The target is the dinitrogenase iron-molybdenum cofactor biosynthesis domain-containing protein of Thermoanaerobacterium thermosaccharolyticum.

Target sequence: MSIRVAVASSDGKFINSHFGRTKSFLIFDVENKKYKFIEKRENNPACYFGEHTYEGMEKSIELISDCNAIIASRIGIGAATLLIKNGIHPYEVVGFINDVLDQFASKIDEKAII

Starting antibody Fv, numbered sequentially along each chain: VH: EVKLEESGGGLVQPGGSMKLSCAASGFDMGWQWMDWVRQSPEKGLEWVAEIFPELVNYAIHYAESVKGRFTVSRDDSKSSVYLQMNSLRAEDTGIYYCSGPRSKYWGQGTLVTVSA VL: QVVLTQSPGIMSASPGEKVTITCSASSSVSFLYWFQQKPGTSPKLWIYSTSNLQSGVPARFRGSGSGTSYSLTISRMEAEDAATYYCQQLSETSITFGGGTKLEIK

Predicted starting complex, target first:
Amino acid sequence: MSIRVAVASSDGKFINSHFGRTKSFLIFDVENKKYKFIEKRENNPACYFGEHTYEGMEKSIELISDCNAIIASRIGIGAATLLIKNGIHPYEVVGFINDVLDQFASKIDEKAII
Amino acid sequence: EVKLEESGGGLVQPGGSMKLSCAASGFDMGWQWMDWVRQSPEKGLEWVAEIFPELVNYAIHYAESVKGRFTVSRDDSKSSVYLQMNSLRAEDTGIYYCSGPRSKYWGQGTLVTVSA
Amino acid sequence: QVVLTQSPGIMSASPGEKVTITCSASSSVSFLYWFQQKPGTSPKLWIYSTSNLQSGVPARFRGSGSGTSYSLTISRMEAEDAATYYCQQLSETSITFGGGTKLEIK
């Protein structure tokens, strides 16, 4: 079974991006306790305030709507709510992408994502 | 195998109360957003209520038509979601479904009939 | 509150015909889903997030749209496609369904 994971990162090495401020998502497929890079998706980050921010958040979630999980350093409660309703499990993690994905792939609870 | 099973429906008089249960199996409900949707010939599918997991502080939202009368709750240790319905009206009549995860899974529904 | 208006309410199509069912929103929406329901059964998720086919859905189905205007298209009608189709939108605090479109086979 393959699980698609979005990672919020601007530099391709480290996860320190807030979901609402990331300029890109790195997409990985996770299968058999391993992961494979698929593509980078460019994102227009949501603002901090106003209705403009809410629409930007929705667009970011739409952009990763095929994913089962999203990994970012911070995910606001409104974003987490919409992510969960759209079947995208939010994970808040800080660290190097390779280390985080190794841990994620080895520990994924398939019952939590399915 | 993911399975949702609603129970607790039946005949009730207007102004009465009823509690519905939804038993979940085959997945970890403690992570999942769950909701109640009802269906009648007059209104088709109508969302009733939703309840979020602990990750987002068990947030709860209701359709305006049931707010103040219905209470949704969950017990993750029993993999169950509940709908307490009070001050029932004829327009609450319908088949009540629980739904999740991602609205991919629905139970078979339980019929609630509110009639004098 | 967002109101979803489906059109038509009822329609018929012959095998092989192209079918288009529309869902119009009273204000802009981002998360538009489609459900198929056959008599005596629970609704089934059919299309999620506008255009993604749920696993097991035949490739003849297509979802499209943006903003306030969305559609479900069947490129070639089959007898098994006869059902009622509902659109749904998700927001942070609510869910809204369309009134349904009953699709019948001629």

All structures and effects on binding described here are computed predictions, plausible estimates rather than measurements.

## Candidate 1: heavy-chain W31V/E50Q

Heavy-chain Trp31 hydrogen-bonds to target His89 and lies against His89 and Ala112, while heavy-chain Glu50 forms a salt bridge with target Lys85. Modelling W31V/E50Q against the target places it far below the starting design, which remains the working design. No reliable binding pose emerges. Losing the salt bridge is a plausible cause, but the two replacements cannot be separated.

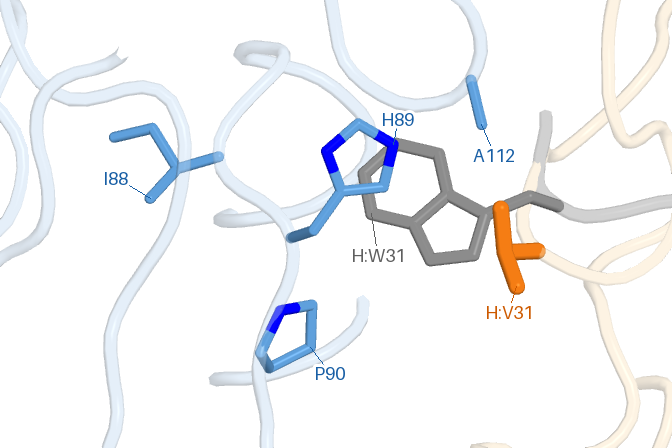
Heavy-chain W31V near target His89 and Ala112, with the old side chain gray, the new one orange and target residues blue. In every panel, a dashed line is a polar contact in that particular model; the text follows the consensus of the predictions, so the two can differ.

## Candidate 2: light-chain E92Q

Light-chain Glu92 touches target Tyr54, Thr81 and Leu82, and its backbone hydrogen-bonds to Tyr54. With E92Q, the binder is predicted to grip the target far worse, and its placement becomes uncertain. Glutamine keeps the shape and removes a charge that has no salt-bridge partner on the target, so the contacts do not explain the loss.

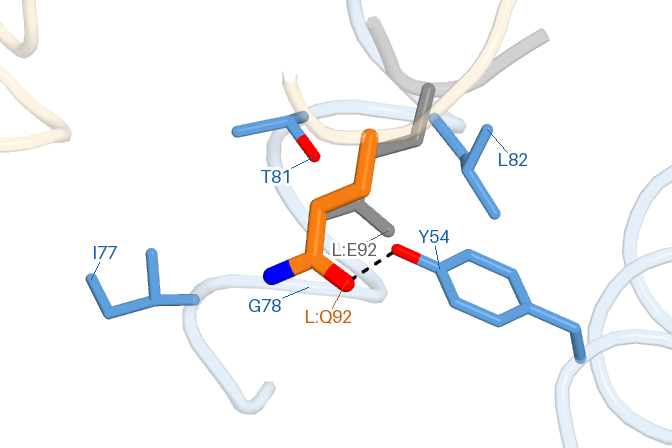
Light-chain E92Q beside target Tyr54, Thr81 and Leu82.

## Candidate 3: heavy-chain Q32N

Heavy-chain Gln32 hydrogen-bonds to the backbone of target Ala112. The modelled interaction of the Q32N variant keeps about the strength of the working design, which stays unchanged. The shorter amide bonds to target His89 instead, probably a fair exchange. Elsewhere, heavy-chain Asp28 gains contact with target Ala112, and light-chain Ser49 loses its bond to target Ser65.

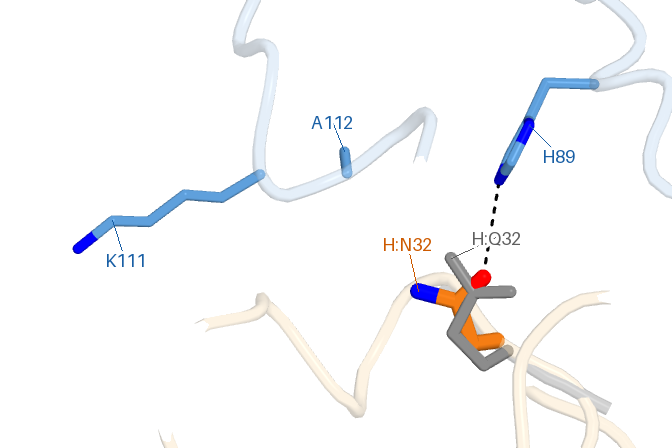
Heavy-chain Q32N with target His89, Lys111 and Ala112.

## Candidate 4: light-chain F31Y

Light-chain Phe31 nestles among the target's helical residues Glu58, Ile61, Glu62, Leu82 and Asn86. Prediction puts F31Y far below the working design, with no dependable pose. The ring is so well surrounded that there may be no room for an added hydroxyl.

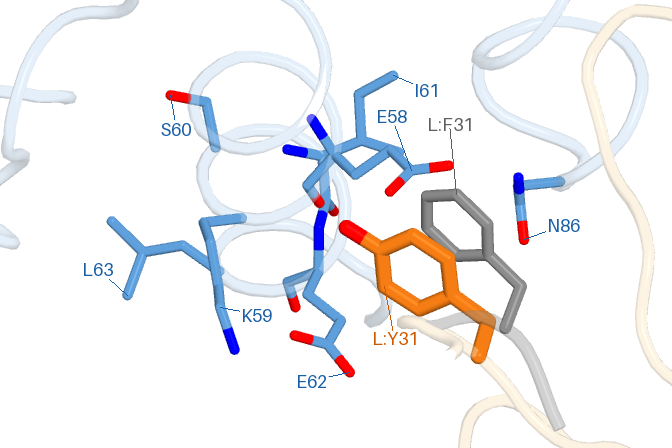
Light-chain F31Y laid onto the earlier design's pose, near target Glu58, Ile61, Glu62 and Asn86.

## Candidate 5: light-chain L90I/E92L

In the light chain's third binding loop, Leu90 rests against target Lys85, and Glu92 against target Tyr54, Thr81 and Leu82. With L90I/E92L, the binder is expected to hold the target far more weakly. Its new contacts cannot be assigned. Branching closer to the backbone at position 90 might disturb the loop, although either replacement could be responsible.

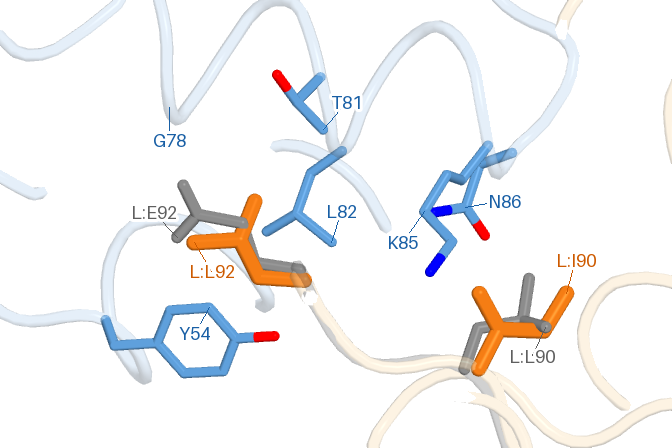
Light-chain L90I/E92L with target Tyr54, Thr81, Leu82 and Lys85.

## Candidate 6: light-chain N52K/E92L

Here E92L accompanies a replacement of light-chain Asn52, which hydrogen-bonds to target Ser65. The computed interaction loses much of its strength against the working design, and no convincing arrangement is found. Lysine may be too long to preserve the serine bond, but its effect is entangled with that of E92L.

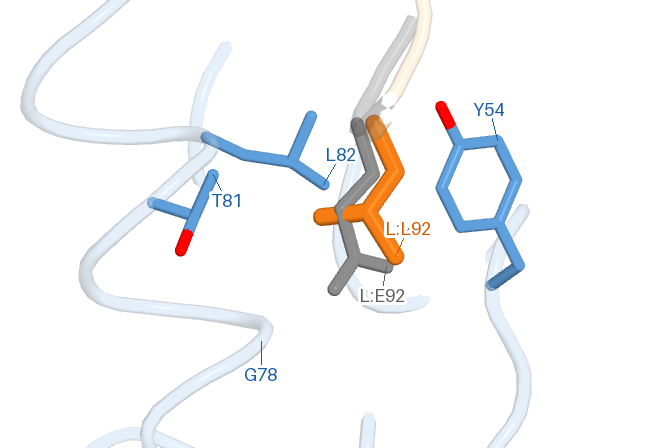
Light-chain E92L near target Tyr54, Gly78, Thr81 and Leu82.

## Candidate 7: light-chain E92Y

An aromatic ring replaces light-chain Glu92 where it meets target Tyr54, Thr81 and Leu82. Modelling places E92Y far below the working design. The ring may be too bulky, but there is no trustworthy pose to show it, and bulk cannot account for the glutamine result.

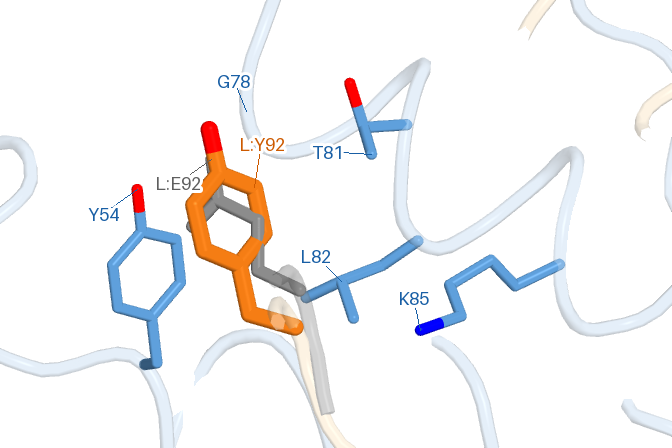
Light-chain E92Y beside target Tyr54, Thr81 and Leu82.

## Candidate 8: light-chain F31D

Light-chain Phe31, whose target neighbours include Ile61, Leu82, Glu58 and Glu62, becomes a small acid. With F31D, the predicted grip is far worse and the pose unresolved. Aspartate probably gives up nonpolar packing while bringing negative charge near the glutamates. Together with F31Y, this suggests a site suited to a plain hydrophobic ring.

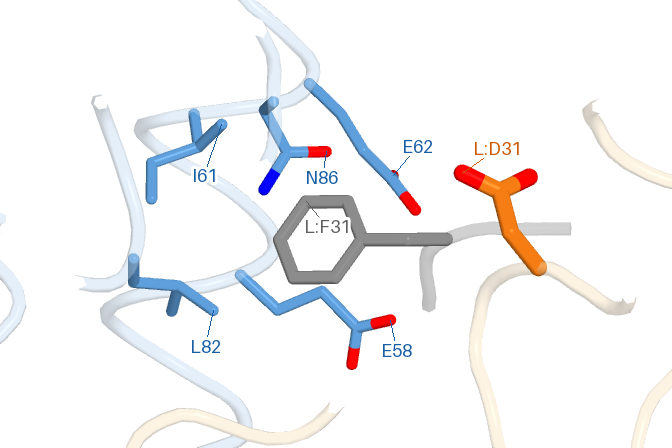
Light-chain F31D among target Glu58, Ile61, Glu62, Leu82 and Asn86.

## Candidate 9: heavy-chain W31K

Heavy-chain Trp31, which bonds to target His89 and covers His89 and Ala112, becomes lysine. The interaction made by the W31K variant gains predicted strength, and this candidate becomes the working design.

Lys31 lies against His89 but loses the hydrogen bond and the Ala112 contact, so direct contacts do not explain the gain. Its positive charge may ease the repulsion between nearby heavy-chain Asp28 and target Asp109.

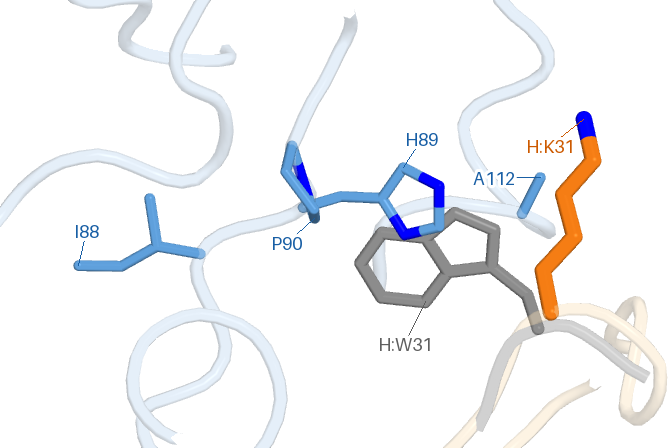
Heavy-chain W31K with target Ile88, His89, Pro90 and Ala112.

## Candidate 10: heavy-chain R102Y/Y105F

In the working design, heavy-chain Arg102 touches target Asn86 and Gly87 and hydrogen-bonds to their backbone, while heavy-chain Tyr105 meets target Ile114. Prediction places R102Y/Y105F far below that design, without a reliable pose. Arginine suits the exposed carbonyls at the end of a helix, and tyrosine is probably a poor substitute, though the hydroxyl lost at position 105 may also matter.

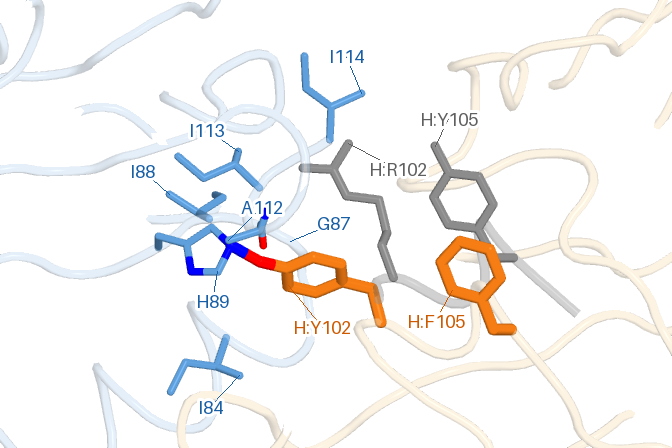
Heavy-chain R102Y/Y105F near target Gly87, His89 and Ile114.

## Candidate 11: heavy-chain W33V/light-chain E92L

Heavy-chain Trp33 leans on target Lys85, and light-chain Glu92 now touches only target Thr81 and Leu82. With W33V/E92L, the binder is predicted to grip the target better, and both replacements are carried forward.

Val33 meets target Ile84, while Leu92 keeps the glutamate's contacts and recovers the packing and backbone bond with target Tyr54. Heavy-chain Lys31 and Glu50 settle against target Ala112 and Lys85 respectively, although heavy-chain Arg102 loses its bonds to the target backbone. A better nonpolar fit may underlie the gain. Since E92L also appears in two much poorer candidates, its effect may depend on the surrounding sequence, or W33V may supply the benefit.

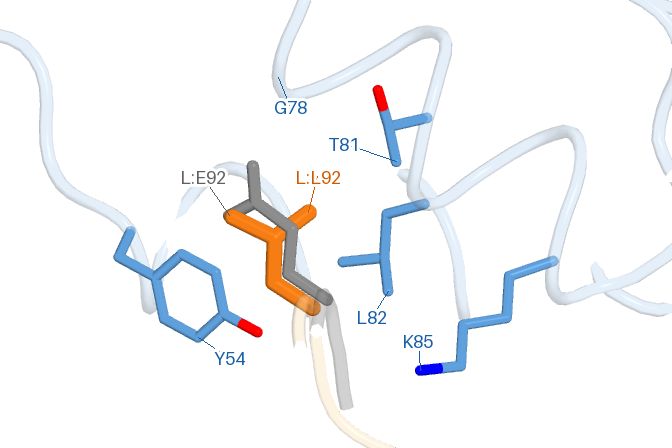
Light-chain E92L with target Tyr54, Thr81, Leu82 and Lys85.

## Candidate 12: heavy-chain F52L/light-chain S91D

Heavy-chain Phe52 touches target Thr81 and Lys85, and the backbone of light-chain Ser91 bonds to that same lysine. The modelled interaction of F52L/S91D gains strength, making this the working design.

Leu52 retains only the Thr81 contact, and Asp91 preserves the backbone bond. Light-chain Leu92 reaches target Gly78, while light-chain Ile95 leaves Lys85. An extra acid near the lysine may help electrostatically, but no new salt bridge appears and neither replacement is tested alone.

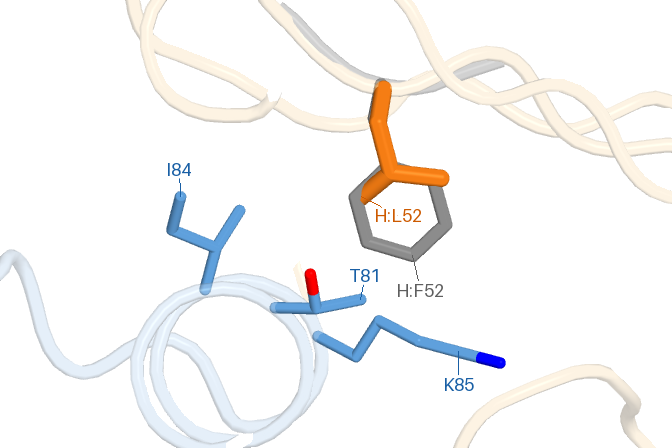
Heavy-chain F52L beside target Thr81, Ile84 and Lys85.

## Candidate 13: heavy-chain Q32N/light-chain L90I

Heavy-chain Gln32 bonds to the backbone of target Ala112, and light-chain Leu90 touches target Lys85. Modelling puts Q32N/L90I about level with the working design, so neither is adopted. Asn32 again switches to target His89, and Ile90 maintains the lysine contact. Each seems an adequate stand-in in this setting.

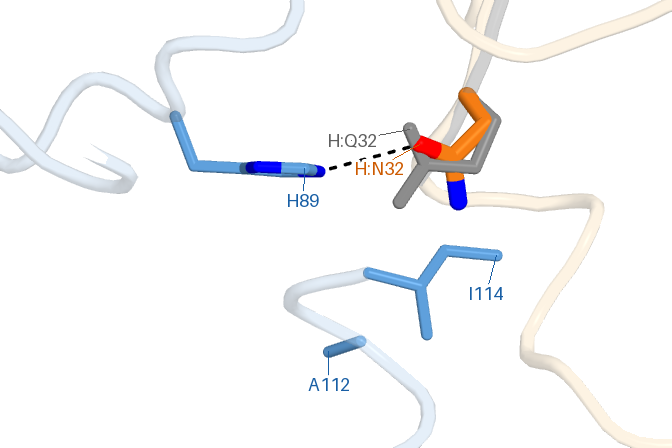
Heavy-chain Q32N near target His89, Ala112 and Ile114.

## Candidate 14: heavy-chain L52R/light-chain T93F

Heavy-chain Leu52 rests on target Thr81, whereas light-chain Thr93 only grazes target Lys85. With L52R/T93F, the expected grip is far worse.

Phe93 remains peripheral, and Arg52 keeps the Thr81 contact but brings positive charge close to Lys85. Heavy-chain Glu50 loses its packing against that lysine, and heavy-chain Gln32 its bond to target Ala112. Charge repulsion is the likeliest cause, although T93F cannot be excluded.

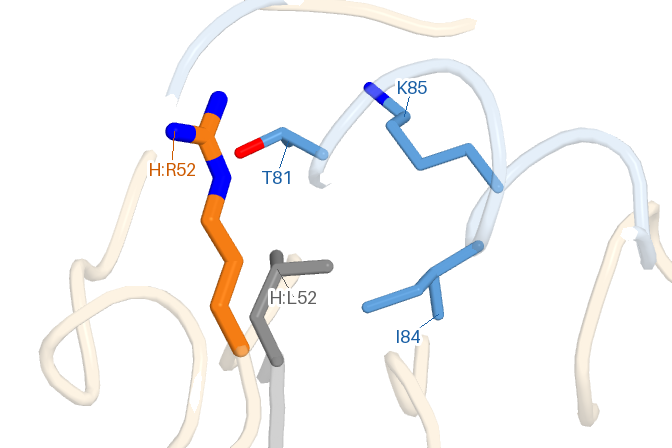
Heavy-chain L52R with target Thr81, Ile84 and Lys85.

## Candidate 15: light-chain L92E

Light-chain Leu92 touches target Tyr54, Gly78 and Thr81, and its backbone bonds to Tyr54 and Lys85. With glutamate restored, the interaction keeps roughly its predicted strength, and the working design retains leucine. Glu92 touches target Thr81 and Leu82 without those bonds. Leucine thus seems dispensable here, which points toward W33V as the useful part of the earlier pair.

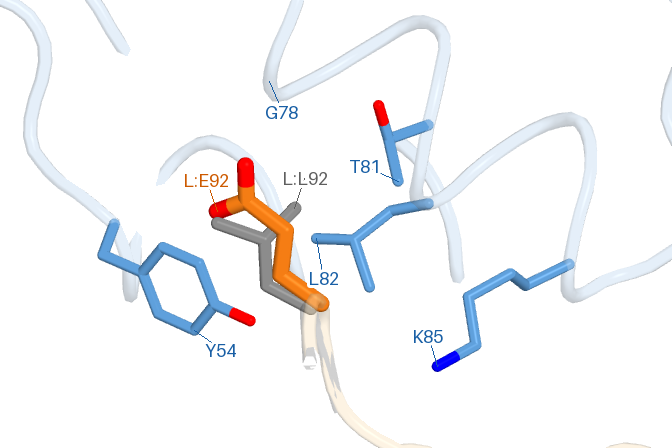
Light-chain L92E among target Tyr54, Gly78, Thr81, Leu82 and Lys85.

## Candidate 16: heavy-chain Q32N/light-chain L92E

This pair alters heavy-chain Gln32, bonded to target Ala112, and light-chain Leu92, set against target Tyr54, Gly78 and Thr81. Prediction places Q32N/L92E about level with the working design, which is kept. Asn32 bonds to target His89, Glu92 meets target Thr81 and Leu82 and bonds through its backbone to Lys85, and light-chain Ser49 releases target Ser65. The replacements appear as tolerable together as apart.

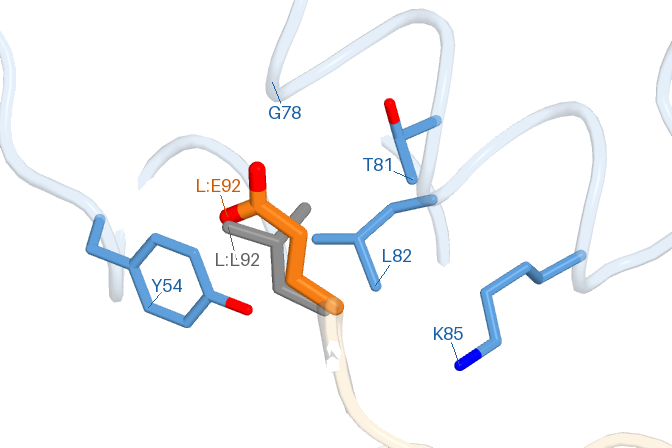
Light-chain L92E near target Thr81, Leu82 and Lys85.

## Candidate 17: heavy-chain V56G/light-chain S49R

Heavy-chain Val56 covers a helical patch formed by target Ile77, Ala80, Thr81 and Ile84, and light-chain Ser49 bonds to target Ser65. With V56G/S49R, the binder is predicted to hold the target far less well.

Gly56 merely brushes Ile84. Arg49 bonds to the backbone of target Ser65 and Asn86 and touches Ser65 and Ile88. However, light-chain Phe31 loses target Glu58 and Leu82, and light-chain Asn52 loses its Ser65 bond. The uncovered patch, the disturbed ring or both probably outweigh the new bonds.

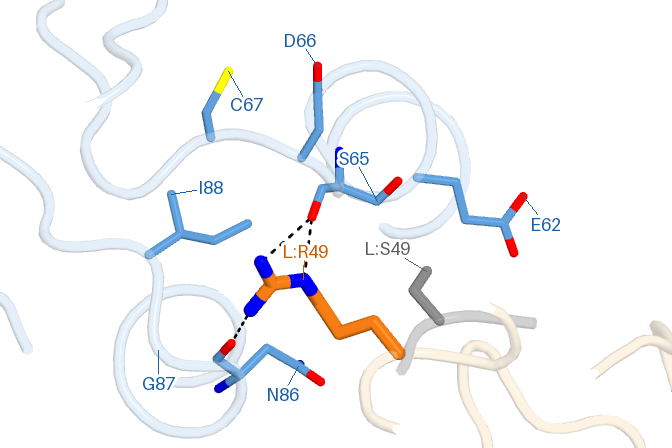
Light-chain S49R with target Ser65, Asn86 and Ile88.

## The resulting design

The best design overall is candidate 12, which carries heavy-chain W31K/W33V/F52L and light-chain S91D/E92L and is predicted to bind far better than the start.

Final sequence: VH: EVKLEESGGGLVQPGGSMKLSCAASGFDMGKQVMDWVRQSPEKGLEWVAEILPELVNYAIHYAESVKGRFTVSRDDSKSSVYLQMNSLRAEDTGIYYCSGPRSKYWGQGTLVTVSA VL: QVVLTQSPGIMSASPGEKVTITCSASSSVSFLYWFQQKPGTSPKLWIYSTSNLQSGVPARFRGSGSGTSYSLTISRMEAEDAATYYCQQLDLTSITFGGGTKLEIK

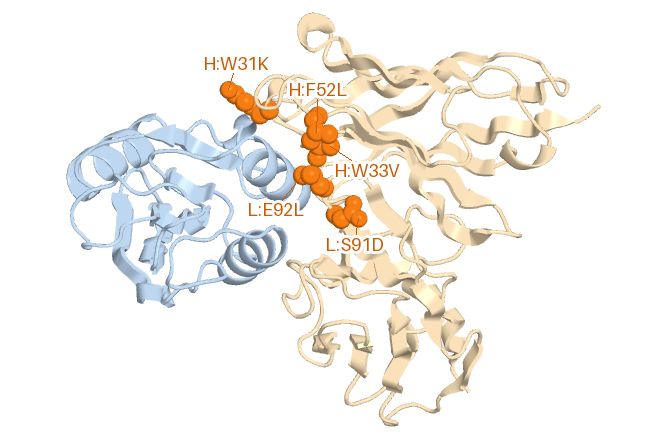
The final complex, with the target pale blue, the binder pale orange and side chains that differ from the start as orange spheres.

The predictions favor a binder organized around target Lys85, with a salt bridge from heavy-chain Glu50, an aliphatic side chain at light-chain 90 and backbone bonds from light-chain 91, 92 and 94. Along the same helix, target Thr81 and Ile84 suit modest aliphatic residues at heavy-chain 33, 52 and 56, although that evidence comes from paired replacements. Single replacements support phenylalanine at light-chain 31 and lysine over tryptophan at heavy-chain 31.

Heavy-chain 32 accepts either amide. Light-chain 92 accepts leucine or glutamate in the final design, despite its sensitivity at the start. The predictions disfavor tyrosine or aspartate at light-chain 31 and, less certainly, positive charge beside target Lys85, glycine at heavy-chain 56, and the loss of heavy-chain Glu50 or Arg102.